# A nanobody against a Leptospira oligopeptidase A domain

The target was the oligopeptidase A N-terminal domain-containing protein from Leptospira.

Target sequence, possibly a single domain: MLPEFKTDDPEGTKNSILKKIKKIREELPILLGKKERTYDRVIRPLNDLVQEMQIEFTVLAHLNSVKNSEQIQALYTEVLPEITAFYSDLGQNEELNLVYQEILKNENDT

Starting nanobody, numbered sequentially rather than by an antibody scheme: QVQLVESGGGLVQAGGSLRLSCAASGSISNAEFVGWYRQAPGKQRELVAAIVFRPGTDYADSVKGRFTLSRDNAKNTVYLQMNSLKPEDTAVYYCNVFRGGPYWGQGTQVTVSS

Here is the predicted structure of the unmutated complex.
């Protein structure tokens, strides 16, 4: 069963998404600072954290598409740029790119 | 695993149009993030346009209304339609896909002459 979502509290949903982004940003350098940077030590924990944020953003995006009130639209408009910036920062993170490239190289060689 | 190859760059006069393509070697239908970046000489790479979770399209203020990001999942291709081009749009344009991890193309040059 998925966690209960607060569909009647879109402001709370926005705040929760932003807190999850902040937590991921704080955790990423810790994950990348591990002595052995394997899939299970870096990528899997990162993806788990990102998935928690993705689930909540999907709820907000869905509410925006079906209710489309001025309040929900404003909240969606506030959150979307933060999600975009977050993924842009992940994509450009040099250490994360190196870890991911090494994992992909090993899969191709085996 | 996904390899990305950009194409469609070139020389165009101000006010003209170009359509950039980013061909992916595998499926991009489930990508969390699909975006185009550009980097002009002496400047940092900047995000130009992005699709986040299919319906969330975001554009840099400098290109809103002029650039349109789209994708064709059947062809595993991402497009950037660039209209009303200006000399300040001159840059190397890079395609980026995030699908459980980051993937980058090698870039395509766009040059806009006055």
């Amino acid at each position: 069963m998925l966690p209960e979502f607060k569909t009647d509290d879109p402001e709370g949903t926005k705040n929760s998404i932003l807190k999850k982004i902040k937590k991921i940003r704080e955790e990423l350098p810790i994950l990348l600072g591990k002595k052995e940077r394997t899939y299970d030590r870096v990528i899997r924990p990162l993806n788990d954290l990102v998935q928690e944020m993705q689930i909540e953003f999907t709820v907000l995006a869905h509410l925006n598409s079906v209710k489309n009130s001025e309040q929900i639209q404003a909240l969606y408009t506030e959150v979307l740029p933060e999600i975009t910036a977050f993924y842009s920062d992940l994509g450009q993170n040099e250490e994360l790119n190196l870890v991911y490239q090494e994992i992909l190289k090993n899969e191709n060689d085996t | 695993q996904v390899q990305l190859v950009e194409s469609g760059g070139g020389l165009v006069q101000a006010g003209g149009s170009l359509r950039l393509s980013c061909a992916a070697s595998g499926s991009i239908s489930n990508a969390e993030f699909v975006g185009w970046y550009r980097q002009a000489p002496g400047k940092q790479r900047e995000l130009v346009a992005a699709i986040v979770f299919r319906p969330g399209t975001d554009y840099a203020d400098s290109v809103k209304g002029r650039f349109t990001l789209s994708r064709d999942n059947a062809k595993n291709t991402v497009y950037l339609q660039m209209n009303s081009l200006k000399p300040e749009d001159t840059a190397v344009y890079y395609c980026n896909v995030f699908r459980g991890g980051p993937y980058w193309g090698q870039g395509t040059q766009v040059t806009v002459s006055s």

All structures and binding effects here were computed, and none was measured experimentally.

## The loops around target Y87

The first step was F33L, in CDR1, where the phenylalanine lay against target T84 and Y87. The variant was predicted to bind less tightly than the starting design. It could not be placed reliably on the target. Leucine is hydrophobic too, so the ring's size or flatness probably mattered.

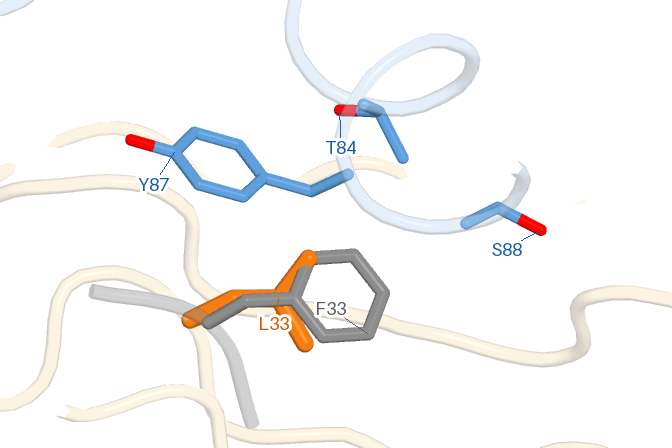
F33L beside target T84, Y87 and S88, with the old side chain gray, the new one orange and target residues blue. Here and below, any dashes link polar atoms that lie close in one sampled model; only those that persist from model to model count as bonds in the text.

E32M/F33V changed that phenylalanine together with its neighbor, a glutamate that hydrogen-bonded to target Q54 and touched Y87. Predicted binding strength was far lower than for the current lead, still the starting design. No dependable pose emerged. The pair removed both a polar partner and an aromatic ring, and this step could not separate their costs.

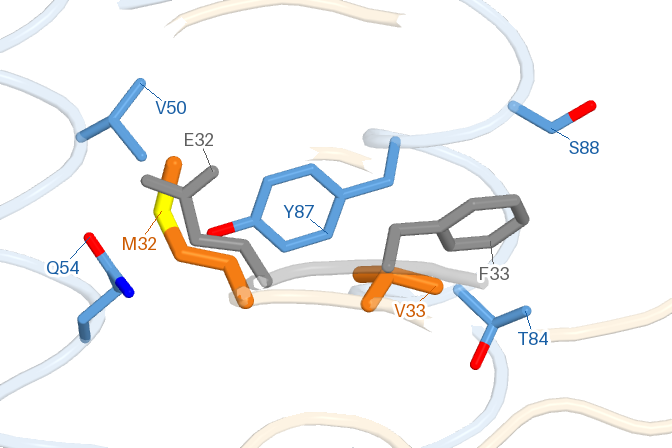
E32M/F33V with target V50, Q54, T84, Y87 and S88.

F98G removed a CDR3 side chain that rested on target Y87 and L90. The substitution was a large setback for predicted binding. The pose was uncertain, but glycine would be expected to leave that hydrophobic patch uncovered and loosen the loop.

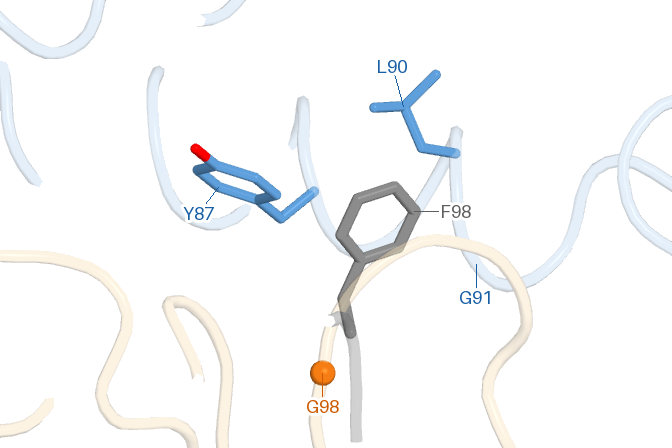
F98G laid onto the earlier design's pose, with target Y87, L90 and G91.

Next came R99H, at a CDR3 arginine that only grazed target Y100. Its computed effect on binding was essentially nil, and the lead stayed. Histidine was just as peripheral. Binder E32 lost its hydrogen bond to target Q54 and binder F53 its contact with target F57, apparently at little cost.

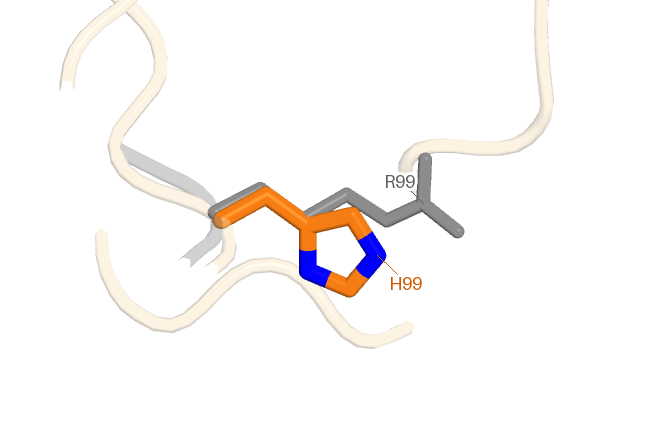
R99H, with no target residue close enough to be drawn.

F33V was then tried alone, again replacing the ring against target T84 and Y87. The modelled complex was weaker than the current lead's, and its pose was unreliable. Both smaller aliphatic residues had now fallen short, suggesting a need for the ring. The deficit was smaller than with E32M/F33V, so methionine probably added a cost of its own there.

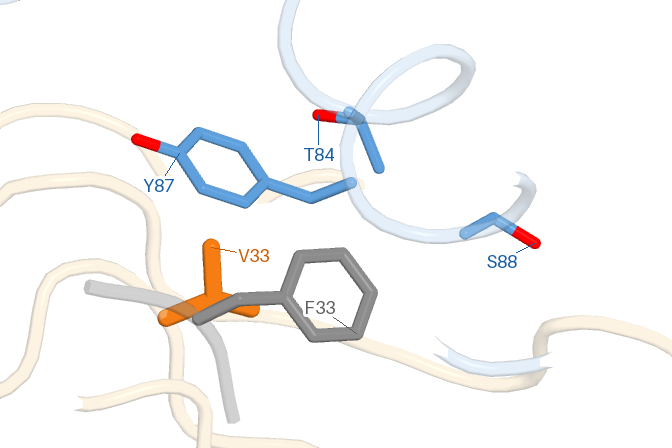
F33V with target T84, Y87 and S88.

V52Q/Y103H altered CDR2 and CDR3 together. The valine sat among target L80, I83, T84 and Y87, while the tyrosine touched target Y100 and L104. Binding strength was predicted to be far below the current lead's, with no trustworthy pose. An amide would plausibly suit the valine's hydrophobic surroundings poorly, but either substitution could have been responsible.

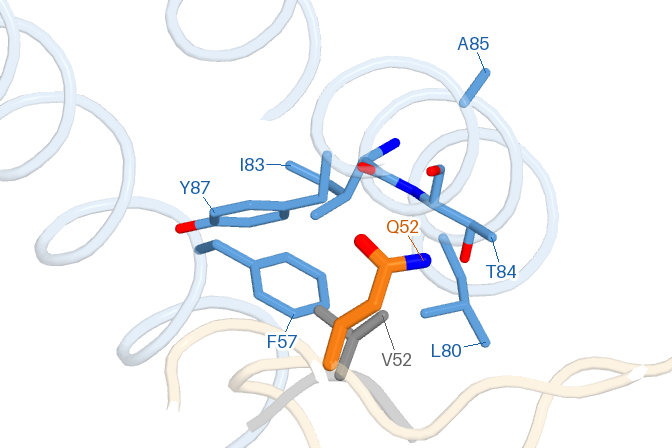
V52Q from V52Q/Y103H, laid onto the earlier design's pose, with target F57, L80, I83, T84 and Y87.

R99A shortened the arginine that brushed target Y100 to a methyl group. This was a neutral change for predicted binding and was not kept. Alanine made the same marginal contact. With histidine also tolerated, neither length nor charge seemed important here.

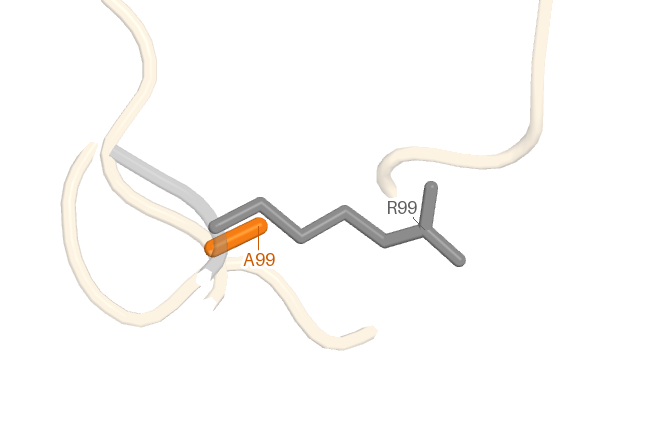
R99A, with no target residue near enough to appear.

## The CDR2 edge near target L80

D58T replaced a CDR2 aspartate that lay against target T84 and hydrogen-bonded to it. The predicted effect on binding was favorable, and the variant became the current lead. Threonine gave up the hydrogen bond but touched both target L80 and T84. Elsewhere, binder Q1 lost its hydrogen bond to target N108, and binder F33 its contact with target T84. A neutral, methyl-bearing side chain probably suited the edge of this hydrophobic patch better than a carboxylate, which is costly to take out of water.

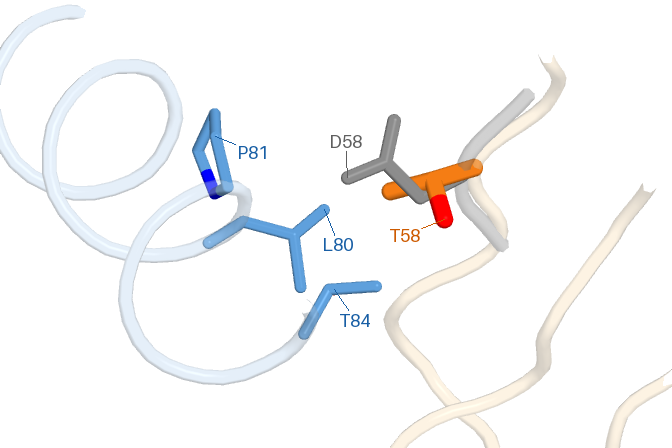
D58T with target L80, P81 and T84.

G56A added a methyl group where CDR2 just skimmed target Y76 and L80. The variant was predicted to bind about as tightly as the current lead and was set aside. Alanine did settle against target L80, so there appeared to be room for it, though little to gain.

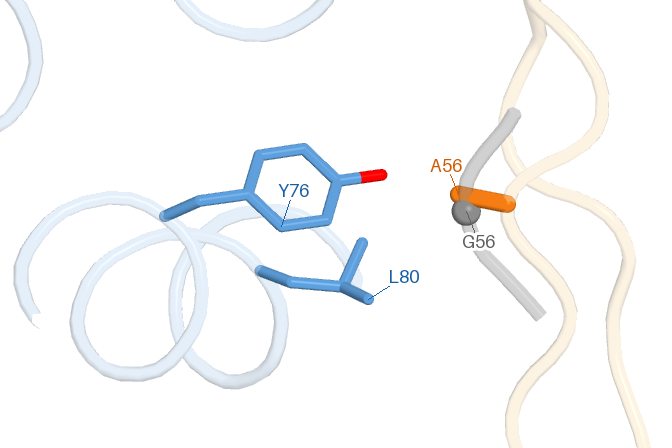
G56A with target Y76 and L80.

G56Y put an aromatic ring at the same glycine, near target Y76 and L80. Computed binding strength was far lower than for the current lead. No reliable pose was found. Given the tolerance for alanine, bulk was a likelier problem than the loss of glycine's flexibility.

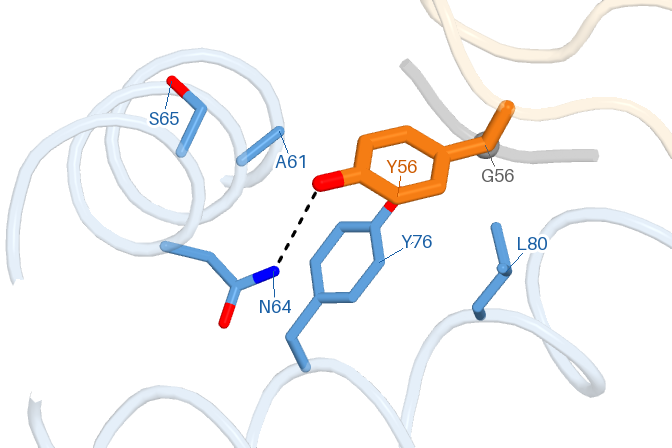
G56Y with target A61, N64, S65, Y76 and L80.

## CDR3 and its neighbors on the helical face

G101S changed a CDR3 glycine that was barely in reach of target Y100. The substitution was a setback for predicted binding. Serine made fuller contact with that tyrosine, so the contacts did not explain the loss. The loop may have needed a backbone conformation that favors glycine.

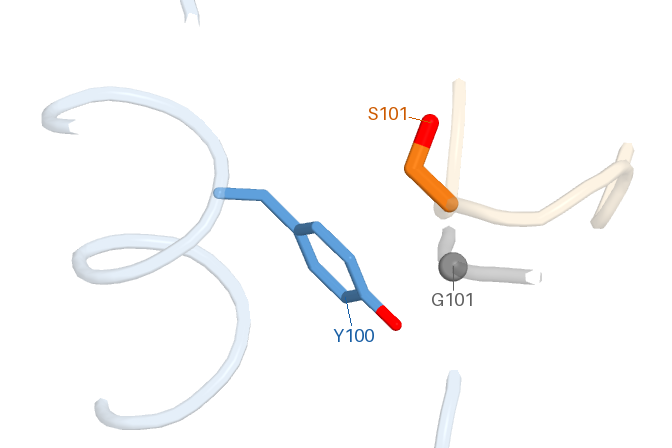
G101S with target Y100.

F53I/P102A replaced a CDR2 ring touching target Q54, F57 and Y87, and a CDR3 proline touching target G91, L96, N97 and Y100. The computed effect on binding was strongly unfavorable, and the pose was left in doubt. Both side chains became smaller, possibly weakening two parts of the site at once, but their shares could not be separated.

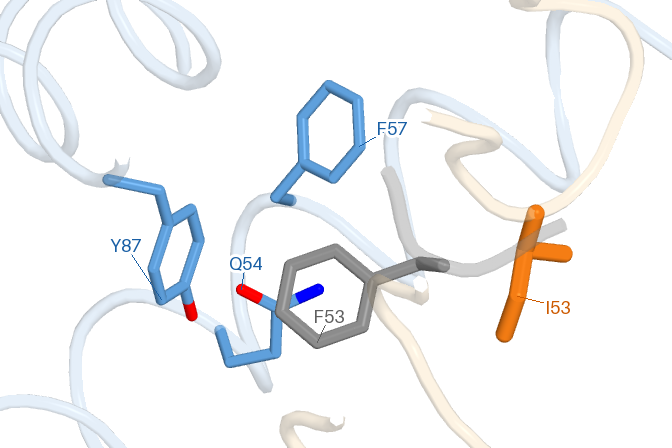
F53I from F53I/P102A, with target Q54, F57 and Y87.

E32Y/P102L changed the same proline, along with the CDR1 glutamate, which by now touched only target Y87. The modelled complex was tighter than the current lead's, and both substitutions were carried forward. Tyrosine spread across target V50, Q51, Q54 and Y87, while leucine met target L90, G91 and L96. Binder V52 gained target F57, and binder F53 withdrew from target Q54, F57 and Y87. Better coverage of nonpolar surface was a plausible reason, though the gain belonged to the pair.

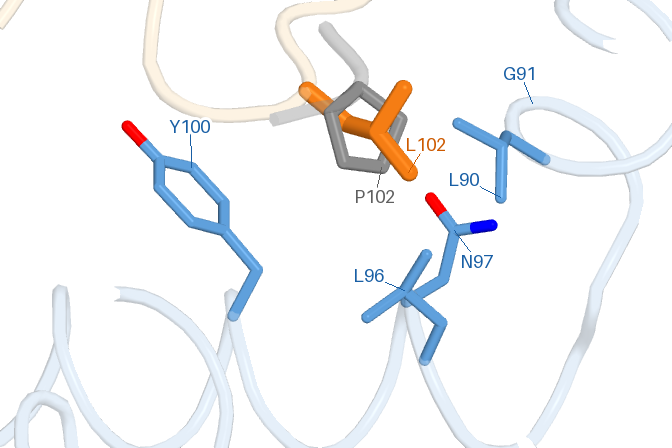
P102L from E32Y/P102L, with target L90, G91, L96, N97 and Y100.

F53I was then made alone, at a ring that now rested on target T58. Predicted binding strength fell far below the current lead's. Isoleucine scarcely reached target Q54 and T58, and the surrounding contacts rearranged. Binder Y37 and R45 gained hydrogen bonds and binder P55 met target Y76, but binder Y32 lost target Y87, binder Y37 lost target Q92, and binder T58 lost target L80. The phenylalanine may have helped position its neighbors, and its removal may also have contributed to the F53I/P102A result.

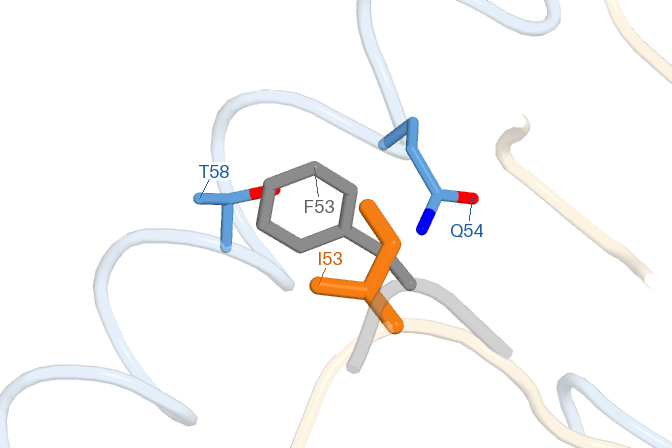
F53I with target Q54 and T58.

N96Q lengthened an amide side chain at the base of CDR3, in only glancing contact with target G91. It was an improvement for predicted binding and joined the lead. Glutamine touched that glycine just as lightly, so the contacts offered no explanation.

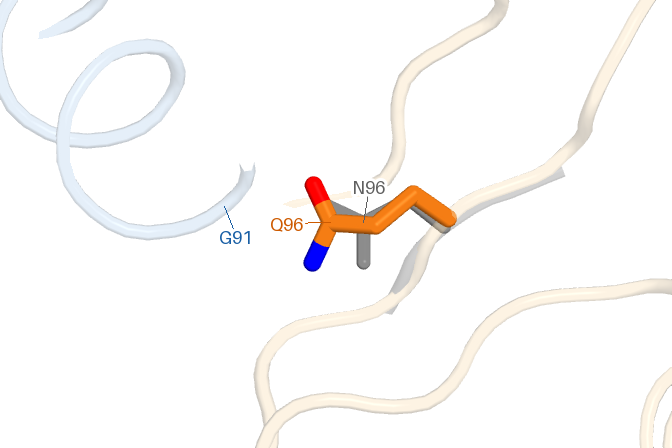
N96Q with target G91.

L102A trimmed the binder's leucine, which in this lead lay against target L90, G91, L96, N97 and Y100. The predicted effect on binding was unfavorable. Of those contacts, alanine retained only G91. Binder Y32 left target V50, reaching target F57 and hydrogen-bonding to target T58 and the Q54 backbone. Binder V52 lost target Y87, and binder W104 lost its hydrogen bond to target N97. Leucine's bulk probably filled a space that alanine could not, although this did not establish whether it surpassed the original proline.

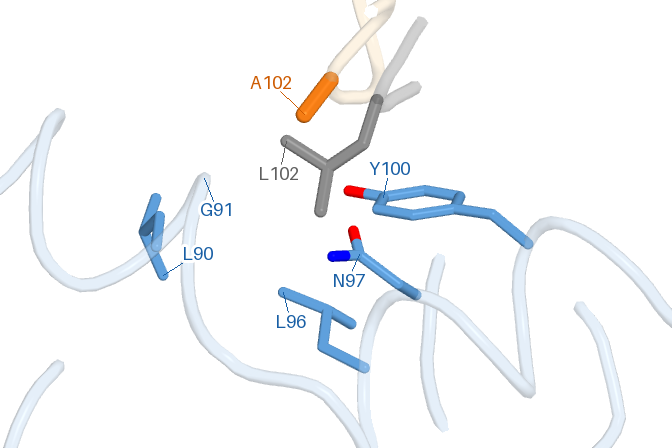
L102A with target L90, G91, L96, N97 and Y100.

## The rim and center of the site

G56Y was revisited in the updated lead, whose glycine still only skirted target Y76 and L80. The variant was predicted to bind far less tightly than the current lead. This time tyrosine could be seen against both residues, and binder F53 regained target Q54 and F57. However, binder V52 lost target F57 and I83, and binder F33 lost the contact with target T84 that it had recovered. The ring apparently made room for itself at the expense of more central packing.

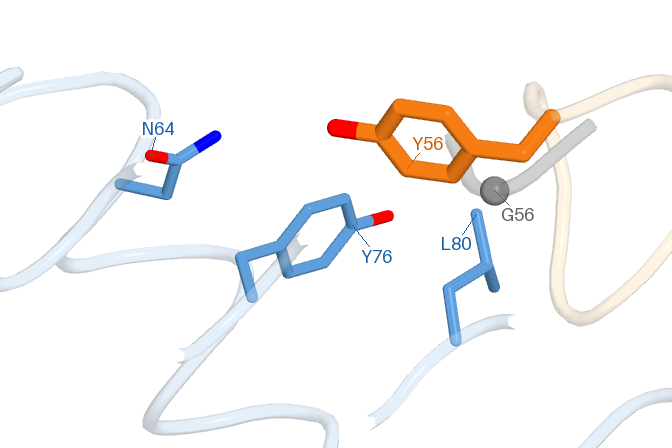
G56Y with target N64, Y76 and L80.

F98L replaced the CDR3 ring that now bridged target V50 and Y87. Computed binding strength was far lower than for the current lead. Leucine kept the contact with Y87 but did not reach V50. Together with the glycine result, this suggested that the position needed phenylalanine's breadth as well as its hydrophobicity.

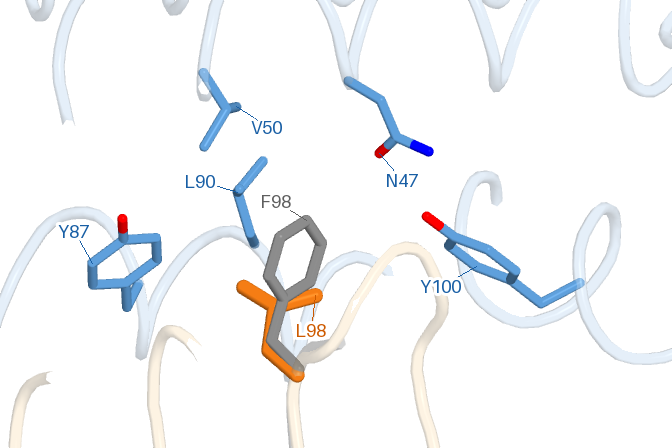
F98L with target N47, V50, Y87, L90 and Y100.

G56F placed a ring without a hydroxyl at the glycine bordering target Y76 and L80. It was a large setback for predicted binding. The nanobody shifted on the target, carrying the phenylalanine over to target I43 and Y100. Binder F33 again lost target T84, and binder V52 lost target F57 and I83. Ring size therefore seemed a better explanation for the tyrosine results than the hydroxyl.

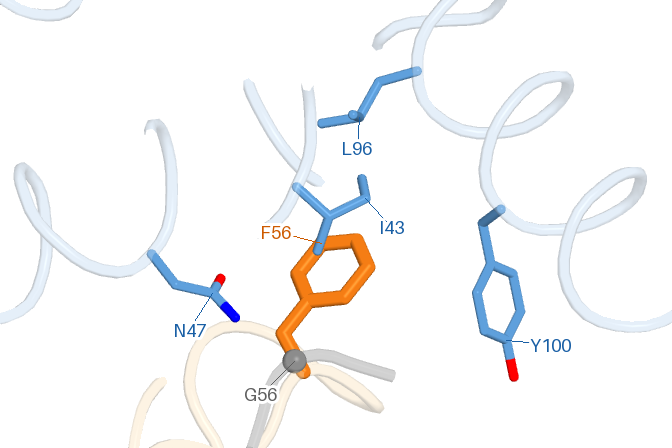
G56F with the old binder laid onto the new pose, showing target I43, N47, L96 and Y100.

## The interface as a whole

The best design carried E32Y/D58T/N96Q/P102L. It was predicted to bind far better than the starting nanobody, and its interface was modelled with confidence.

Final sequence: QVQLVESGGGLVQAGGSLRLSCAASGSISNAYFVGWYRQAPGKQRELVAAIVFRPGTTYADSVKGRFTLSRDNAKNTVYLQMNSLKPEDTAVYYCQVFRGGLYWGQGTQVTVSS

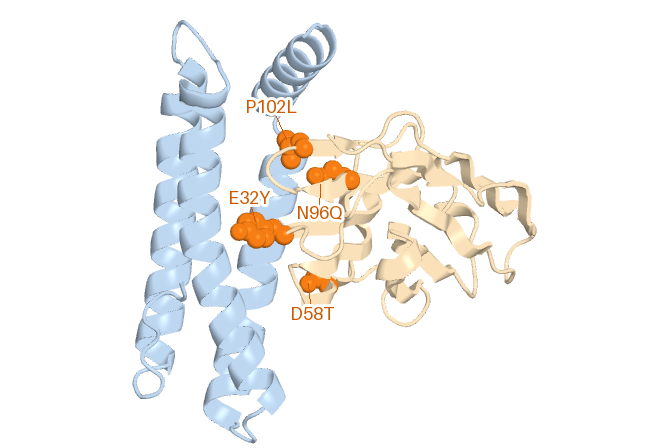
The whole final complex, with the target pale blue, the binder pale orange and side chains that differ from the start as orange spheres.

The predictions favored broad, largely nonpolar coverage of the helical face around target Y87, which binder Y32, F33, V52 and F98 all touched. Phenylalanine was preferred to every replacement tried at binder positions 33 and 98, and at nearby 53. Tyrosine at 32 extended the coverage toward target V50, Q51 and Q54, although it was tested only alongside P102L. Binder V52 offered a compact hydrophobe to target F57, L80 and I83, but was never varied alone.

On one flank, the models favored leucine over alanine at binder position 102, against target L90, G91, L96, N97 and Y100. Hydrogen bonds ran from binder W104 to target N97 and the G91 backbone, and from the binder's G100 backbone to target N47. On the other flank, neutral threonine was preferred to aspartate at binder position 58, beside target T84. Glutamine was favored at binder position 96 for no evident reason, while position 99 accepted both replacements tried.

The predictions argued against trading the binder's phenylalanines for smaller aliphatic residues, putting serine in place of binder G101, or placing a ring at binder position 56, where glycine or alanine sufficed. They favored keeping the central packing intact over adding contacts at the rim.